The target was a tetratricopeptide repeat (TPR) protein from Oscillatoriales, possibly a single domain of it, with a fold built from stacked pairs of helices. Its binding site was a mostly helical surface where nonpolar side chains lay among asparagines, a serine and several charged groups.

Target sequence: MLLQAIEIYKIALPENHPNIAVSLNNLAELYREQGKYEAAEPLLLQAVEIYKIALPENHPNIAVSLSNLAELYRAQGKYEAAEPLLLQAIEIYKIALPENHPNIAASLNNLAELYREQGKYEAAEPLLLQAIEIFKQSLGEEHPHTQKVQENYQIFLNDKNN

The starting design was a 68-residue minibinder: MELTDEEILALLAAFAEAWAEAAGDDPAERETVRELRERLAEARRTGSDPEDLLNYFQEAFFWRRNRR

The two are predicted to dock like this:
Amino acid sequence: MLLQAIEIYKIALPENHPNIAVSLNNLAELYREQGKYEAAEPLLLQAVEIYKIALPENHPNIAVSLSNLAELYRAQGKYEAAEPLLLQAIEIYKIALPENHPNIAASLNNLAELYREQGKYEAAEPLLLQAIEIFKQSLGEEHPHTQKVQENYQIFLNDKNN
Amino acid sequence: MELTDEEILALLAAFAEAWAEAAGDDPAERETVRELRERLAEARRTGSDPEDLLNYFQEAFFWRRNRR
Repeated sequence: MLLQAIEIYKIALPENHPNIAVSLNNLAELYREQGKYEAAEPLLLQAVEIYKIALPENHPNIAVSLSNLAELYRAQGKYEAAEPLLLQAIEIYKIALPENHPNIAASLNNLAELYREQGKYEAAEPLLLQAIEIFKQSLGEEHPHTQKVQENYQIFLNDKNN
Repeated sequence: MELTDEEILALLAAFAEAWAEAAGDDPAERETVRELRERLAEARRTGSDPEDLLNYFQEAFFWRRNRR
């Protein structure tokens, strides 16, 4: 009885430990920086799967991994693959985080960039304006992220008008 | 989907090599890569738990991301 109970409680470390997913995401970021998209994709797919197994439903790290995968697809011009991942990440963040959390704004900005690159300016503009407002409320006018998204909006206006 | 200790070490080796390529001539990043390689070699020699090495790599990369 006691020996069997001890054997049952011997827990092998799960191979789907969240720290493995962190390393996969980080390696994929390096590969994406190097333009090695074929090397990055399977790592990000695996990171998403590990997080979904290891973490509660709608955990924000699931949204982080989905956003990383979407960024990989956007960099390749695979917009049809990227869009549903960004929409899913935004939904998870809105469930898991405060309404004006800066990660929501960052995700809206990424979706807007996806639409801008496709020439979908009518869809992109309200997302950029919403992202700016969230960054102003959460981080303030002078924060680097707030200023960066305002610069992105100026780039967007130049692109739309040309 | 499970990774063995050998697969984890192979992942970290690929990570160190990708980082070495990204570092180029940056002396601070080259030193970080050297340290990562030394720790990886140490873990292989001693049979150390890959979990500690995963944590070390994660912390090192966190500081890289926050400097950029």

The binder's first helix lay along target I20, L24, L27 and L30 and reached Q34 and K36. Its third helix faced target N19, I20, V22, N26, E29, L30 and E33. All structures and effects on binding described here came from computer prediction, not from measurement. Each candidate was made from the incumbent, the best design up to that point, and compared with it.

## Candidate 1: F61M

F61M was expected to reduce affinity. In the incumbent, this third-helix phenylalanine rested against target N26, E29 and L30. With methionine, the complex could not be placed reliably. Methionine is also hydrophobic, but its flexible chain may have been a poor replacement for a broad, rigid ring. F61 stayed.

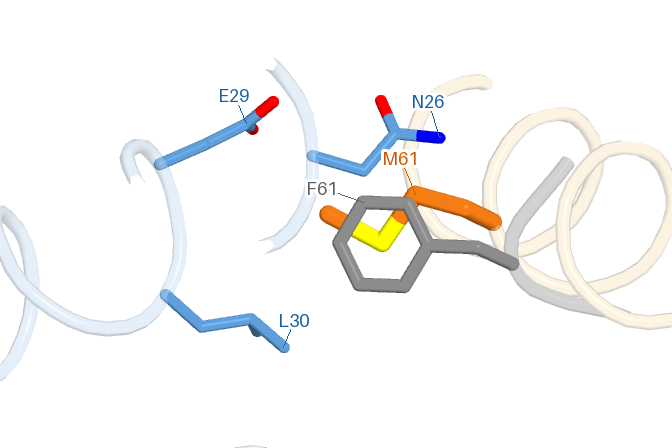
F61M near target N26, E29 and L30, with the old side chain in gray, the new one in orange and target residues in blue. Here and below, any dashes link polar atoms that lie close in one sampled model; the description keeps to bonds found in a majority of the models.

## Candidate 2: R65K

R65K left predicted affinity about the same. The third-helix arginine had made a hydrogen bond to target N26 and a salt bridge with E29. Lysine kept the charge but found no lasting partner, and binder E51 also lost its hydrogen bond to target N19. These polar links apparently added little, and the incumbent stood.

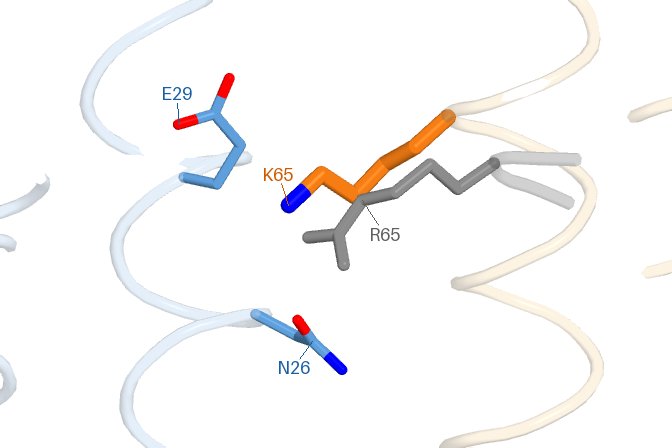
R65K beside target N26 and E29.

## Candidate 3: M1S

M1S was expected to enhance affinity. At the binder's N-terminus, methionine had only grazed target E15, and serine just as lightly brushed L13 and N16. Such faint contacts did not explain the gain. The candidate became the incumbent, carrying S1 forward.

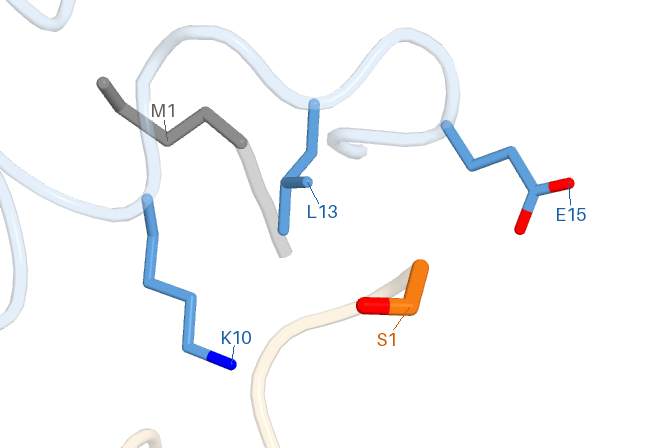
M1S near target K10, L13 and E15, with the old binder laid onto the new pose.

## Candidate 4: W19F

A large reduction in affinity was expected from W19F. The first-helix tryptophan had leaned on target L30, whereas the phenylalanine version yielded no dependable binding pose. The larger ring may have filled space at the interface or supported the binder's own helices. W19 was retained.

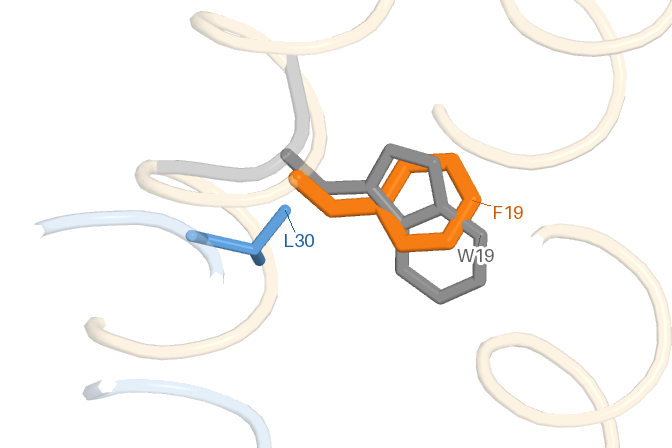
W19F beside target L30, with the variant laid onto the earlier design's pose.

## Candidate 5: Q58N

Q58N was expected to enhance affinity. Glutamine, in the third helix, had simply rested against target V22. Asparagine kept that contact, fitted against S23, and formed hydrogen bonds to S23 and the backbone of target N19. Shortening the side chain by one carbon probably put its amide where the target could pair with it.

The gain came even though binder E51 lost its hydrogen bond to target N19 and binder W19 lost contact with target L30. The latter hinted that the tryptophan's value lay in more than that contact. This candidate took over as incumbent.

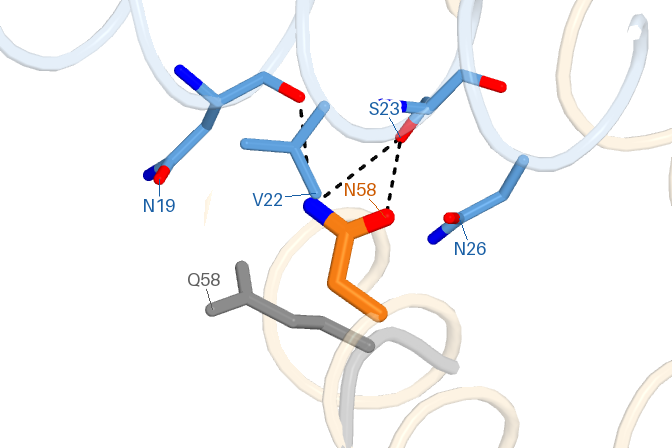
Q58N among target N19, V22, S23 and N26.

## Candidate 6: E2F

With E2F, no appreciable change in affinity was expected. Glutamate in the N-terminal loop had skimmed target K10, I11 and H17, while phenylalanine settled against H17. Elsewhere, binder W19 regained target L30, and binder R65 lost its hydrogen bond to target N26 but gained a salt bridge with E33. The added contacts brought no net benefit, so the substitution was dropped.

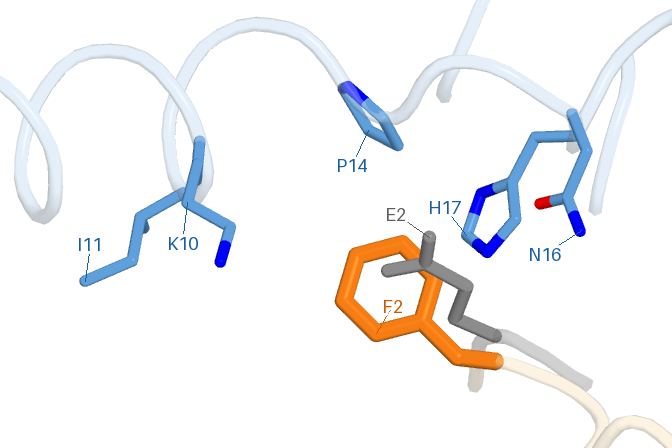
E2F near target K10, I11, P14, N16 and H17.

## Candidate 7: E2H, L3W and E51G

Together, E2H, L3W and E51G were expected to enhance affinity. In the N-terminal loop, L3 had contacted target I20, and tryptophan stretched across both I20 and L24. H2 made no persistent contact. In the third helix, glycine only grazed target N16, against which E51 had rested.

Wider coverage of a hydrophobic patch was a plausible source of the gain, although no substitution was tested alone. All three entered the new incumbent.

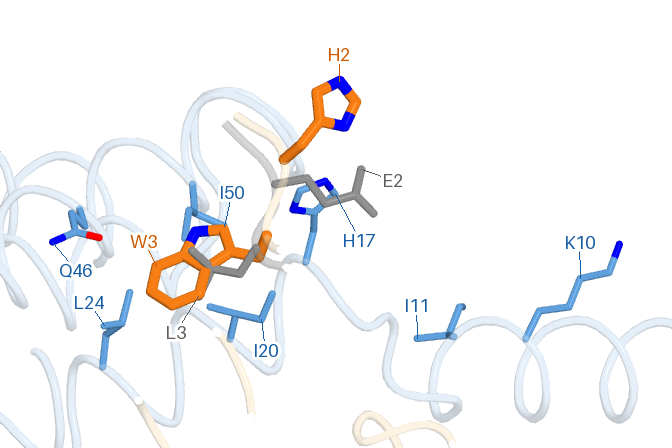
L3W and E2H with target residues including H17, I20 and L24.

## Candidate 8: R65A

R65A was expected to leave affinity essentially unchanged. Alanine could supply neither the hydrogen bond to target N26 nor the salt bridge with E29. As with lysine, losing them cost little, perhaps because polar pairs near an interface's edge compete with water. The incumbent remained.

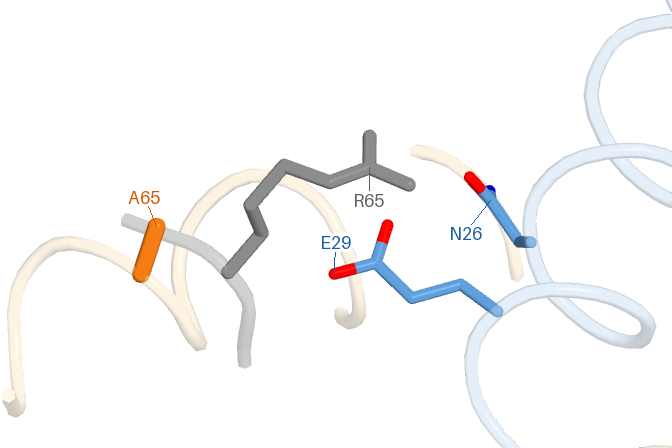
R65A beside target N26 and E29.

## Candidate 9: R64M

Predicted affinity held roughly level with R64M. This third-helix arginine had formed a salt bridge with target E33 in the starting design, but by now only brushed L30 and E33. Methionine made no stable contact. The pose shifted, and binder R65 exchanged its hydrogen bond to target N26 for a salt bridge with E33. Position 64 seemed peripheral, and the substitution was not kept.

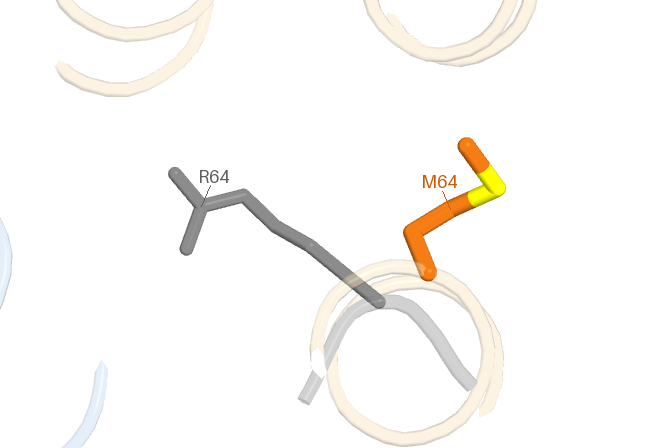
R64M with the old binder laid onto the new pose and no target residue close enough to draw.

## Candidate 10: E21K, F61V and R64K

The combination of E21K, F61V and R64K was expected to reduce affinity sharply. At first-helix position 21, lysine still lay against target Q34, but the salt bridge with K36 gave way to neighboring positive charges. V61 reached target N26 and no longer E29 or L30, while K64 had no regular partner. Binder F15 also lost contact with target S23, and binder R65 its hydrogen bond to target N26.

Charge repulsion and the missing ring were both likely causes, but their shares could not be separated. The incumbent stood.

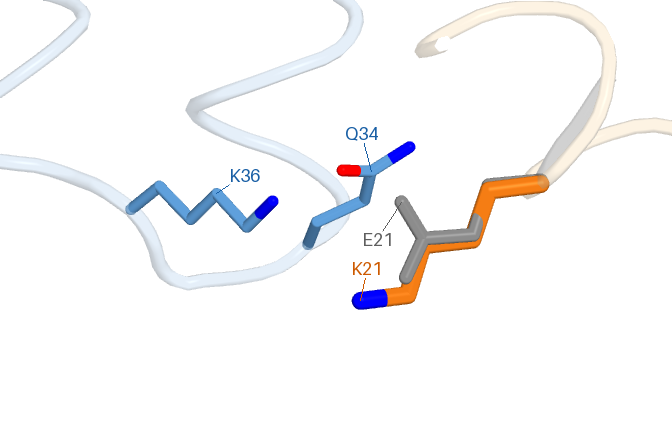
E21K beside target Q34 and K36, with the old binder laid onto the new pose.

## Candidate 11: A18T, E21F and F61S

A18T, E21F and F61S were also expected to reduce affinity greatly. No reliable pose emerged, leaving only the old contacts as a guide. Binder A18 had nestled against target L30 and Y31, with a backbone hydrogen bond to Q34, so branched threonine may have crowded it. F21 could not form a salt bridge with target K36, and S61 lacked the ring that had covered target L30. Any of these could have contributed, and none was kept.

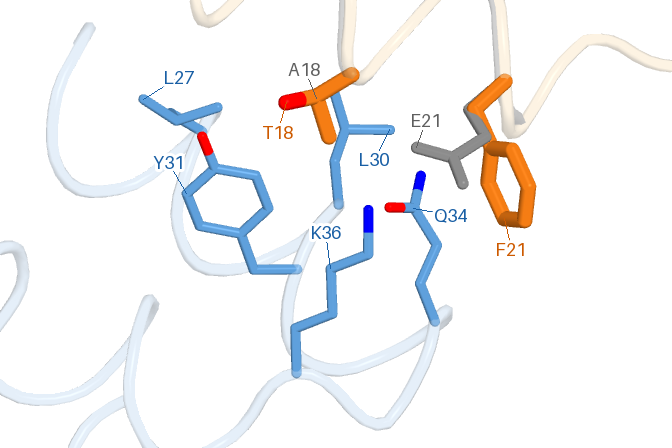
A18T and E21F near target L27, L30, Y31, Q34 and K36, with the variant laid onto the earlier design's pose.

## Candidate 12: A22G

A22G made little difference to expected affinity. The first-helix alanine had lightly touched target L30 and Q34, and glycine grazed only Q34 in a shifted pose. The methyl group apparently did little at the interface. The incumbent was unchanged.

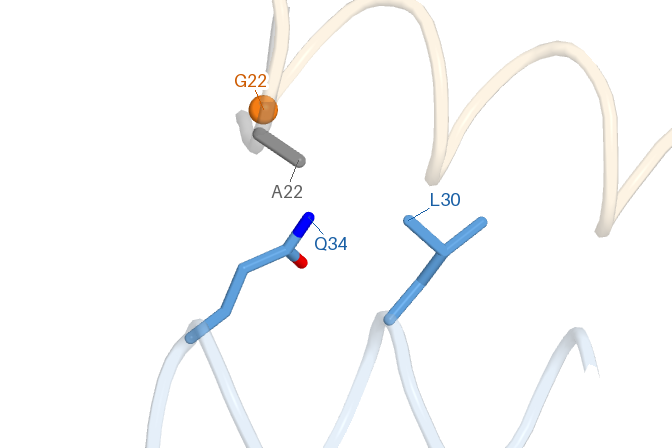
A22G near target L30 and Q34.

## Candidate 13: E21Q, N58A and F61R

Affinity was expected to fall steeply with E21Q, N58A and F61R. Q21 stayed against target Q34 but lost the salt bridge with K36. A58 gave up the asparagine's hydrogen bonds and merely skimmed target N19 and V22. R61 lay along target N26 and L30 and formed a salt bridge with E29, while binder F15 traded target S23 for L27.

The new salt bridge evidently did not make up for the combined losses, and the candidate was discarded.

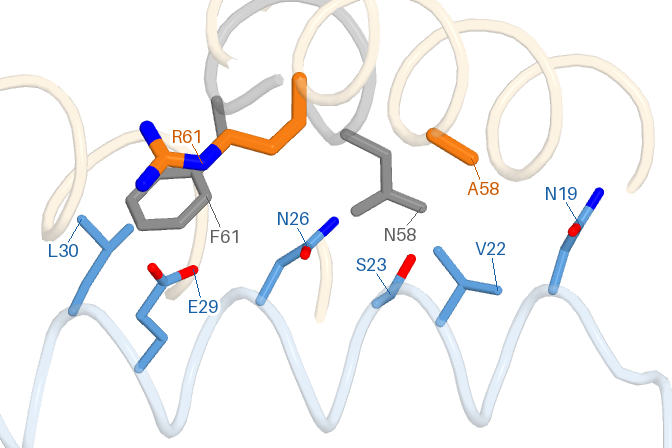
F61R and N58A along target N19, V22, S23, N26, E29 and L30.

## Candidate 14: R65L

R65L was expected to be about neutral for affinity. Leucine lost the arginine's links to target N26 and E29 and found no nonpolar contact in their place. Charged, small and hydrophobic replacements had now all fared alike, suggesting a tolerant position. R65 stayed.

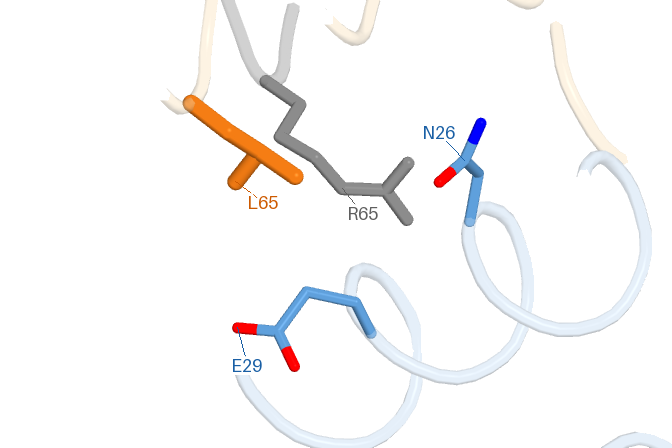
R65L beside target N26 and E29.

## Candidate 15: F15M, T32V and N55R

F15M, T32V and N55R together left expected affinity near the incumbent's. In the first helix, M15 kept the ring's contacts with target N26 and L30 and reached L27 in place of S23. Second-helix position 32 had no consistent target contact before or after. In the third helix, R55 lost the asparagine's hydrogen bond to target N19 and only brushed N16 and N19.

Methionine seemed better tolerated at binder position 15 than at 61, although opposing effects could have canceled. None of the substitutions was adopted.

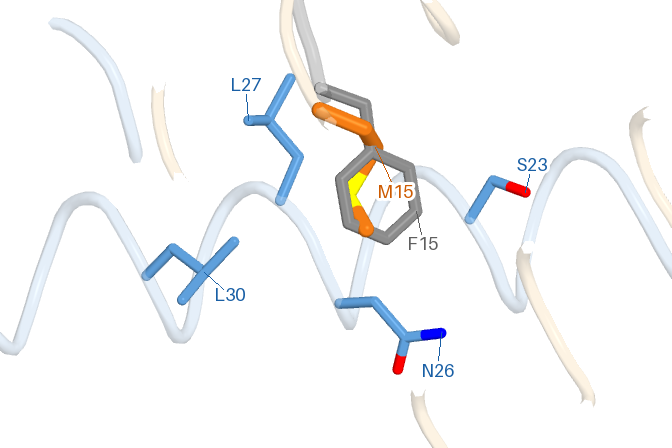
F15M among target S23, N26, L27 and L30.

## Candidate 16: W3I, N58L and R68N

W3I, N58L and R68N were expected to reduce affinity substantially, and the complex had no trustworthy pose. Isoleucine offered less surface than the tryptophan that had spanned target I20 and L24. Leucine resembles asparagine in shape, but its side chain could not hydrogen-bond to target N19 or S23. The C-terminal R68 had made no lasting contact, so positions 3 and 58 were the likelier causes. The incumbent held.

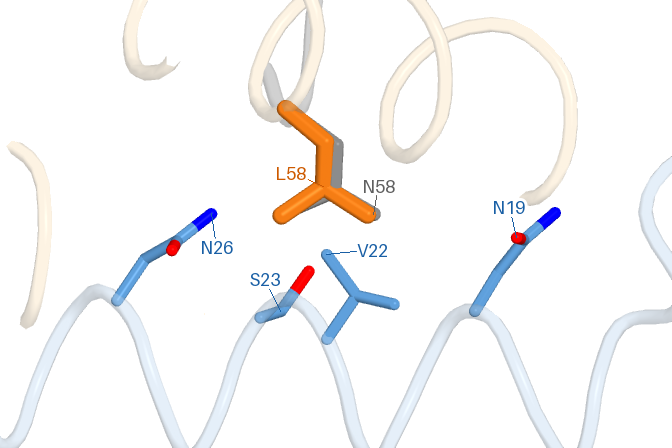
N58L near target N19, V22, S23 and N26, with the variant laid onto the earlier design's pose.

## Candidate 17: W3F, A22V and L54E

The set W3F, A22V and L54E was expected to reduce affinity. F3 kept target I20 but lost L24, and V22 pressed against target Q34. In the third helix, E54 retained leucine's contacts with target N19 and I20 and added hydrogen bonds to S23 and the I20 backbone. Binder L11 gained contact with target I20, binder N58 gained a hydrogen bond to target N26, and binder F15 lost target S23.

The smaller ring, or the cost of partly burying a carboxylate beside target I20, may have outweighed the added contacts. The candidate was set aside.

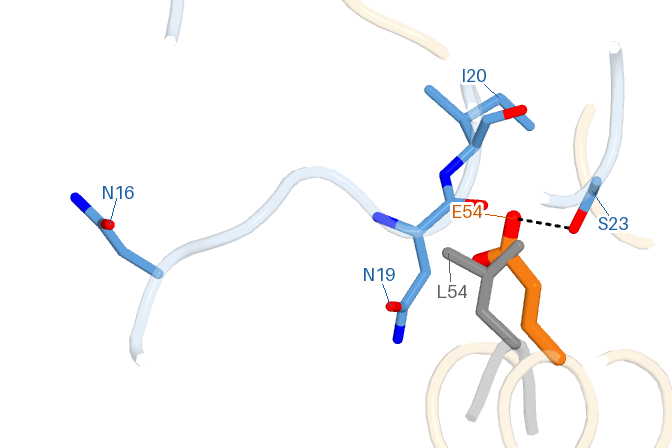
L54E near target N16, N19, I20 and S23.

## The resulting design

Candidate 7 was the best overall, carrying M1S, E2H, L3W, E51G and Q58N. Its modelled interface was confident, and it was expected to have much higher affinity than the starting design.

Final sequence: SHWTDEEILALLAAFAEAWAEAAGDDPAERETVRELRERLAEARRTGSDPGDLLNYFNEAFFWRRNRR

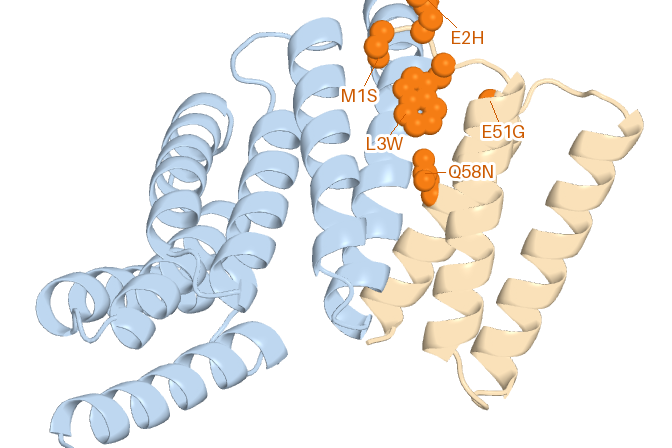
The final complex, with the target in pale blue, the binder in pale orange and side chains that differ from the start as orange spheres.

The predictions favored hydrophobic coverage of target I20 and L24, supplied by binder W3, I8, L11 and L54, although these were not tested singly. They also favored F61 over target N26, E29 and L30, and tryptophan over phenylalanine at binder position 19, despite that residue's inconstant contact. Among polar residues, the clearest preference was for binder N58, whose short amide paired with target S23 and the N19 backbone. A small A18 against target L30 and Y31 and an acidic E21 beside target K36 appeared worth keeping, on evidence from combined substitutions only.

Binder positions 64 and 65 tolerated change, as did 22 with glycine, and 15 appeared to accept another large nonpolar side chain. The predictions argued against replacing F61 or shrinking W19 and, less directly, against shrinking W3, removing the amide at 58, placing a charge at 54 or facing target K36 with a lysine.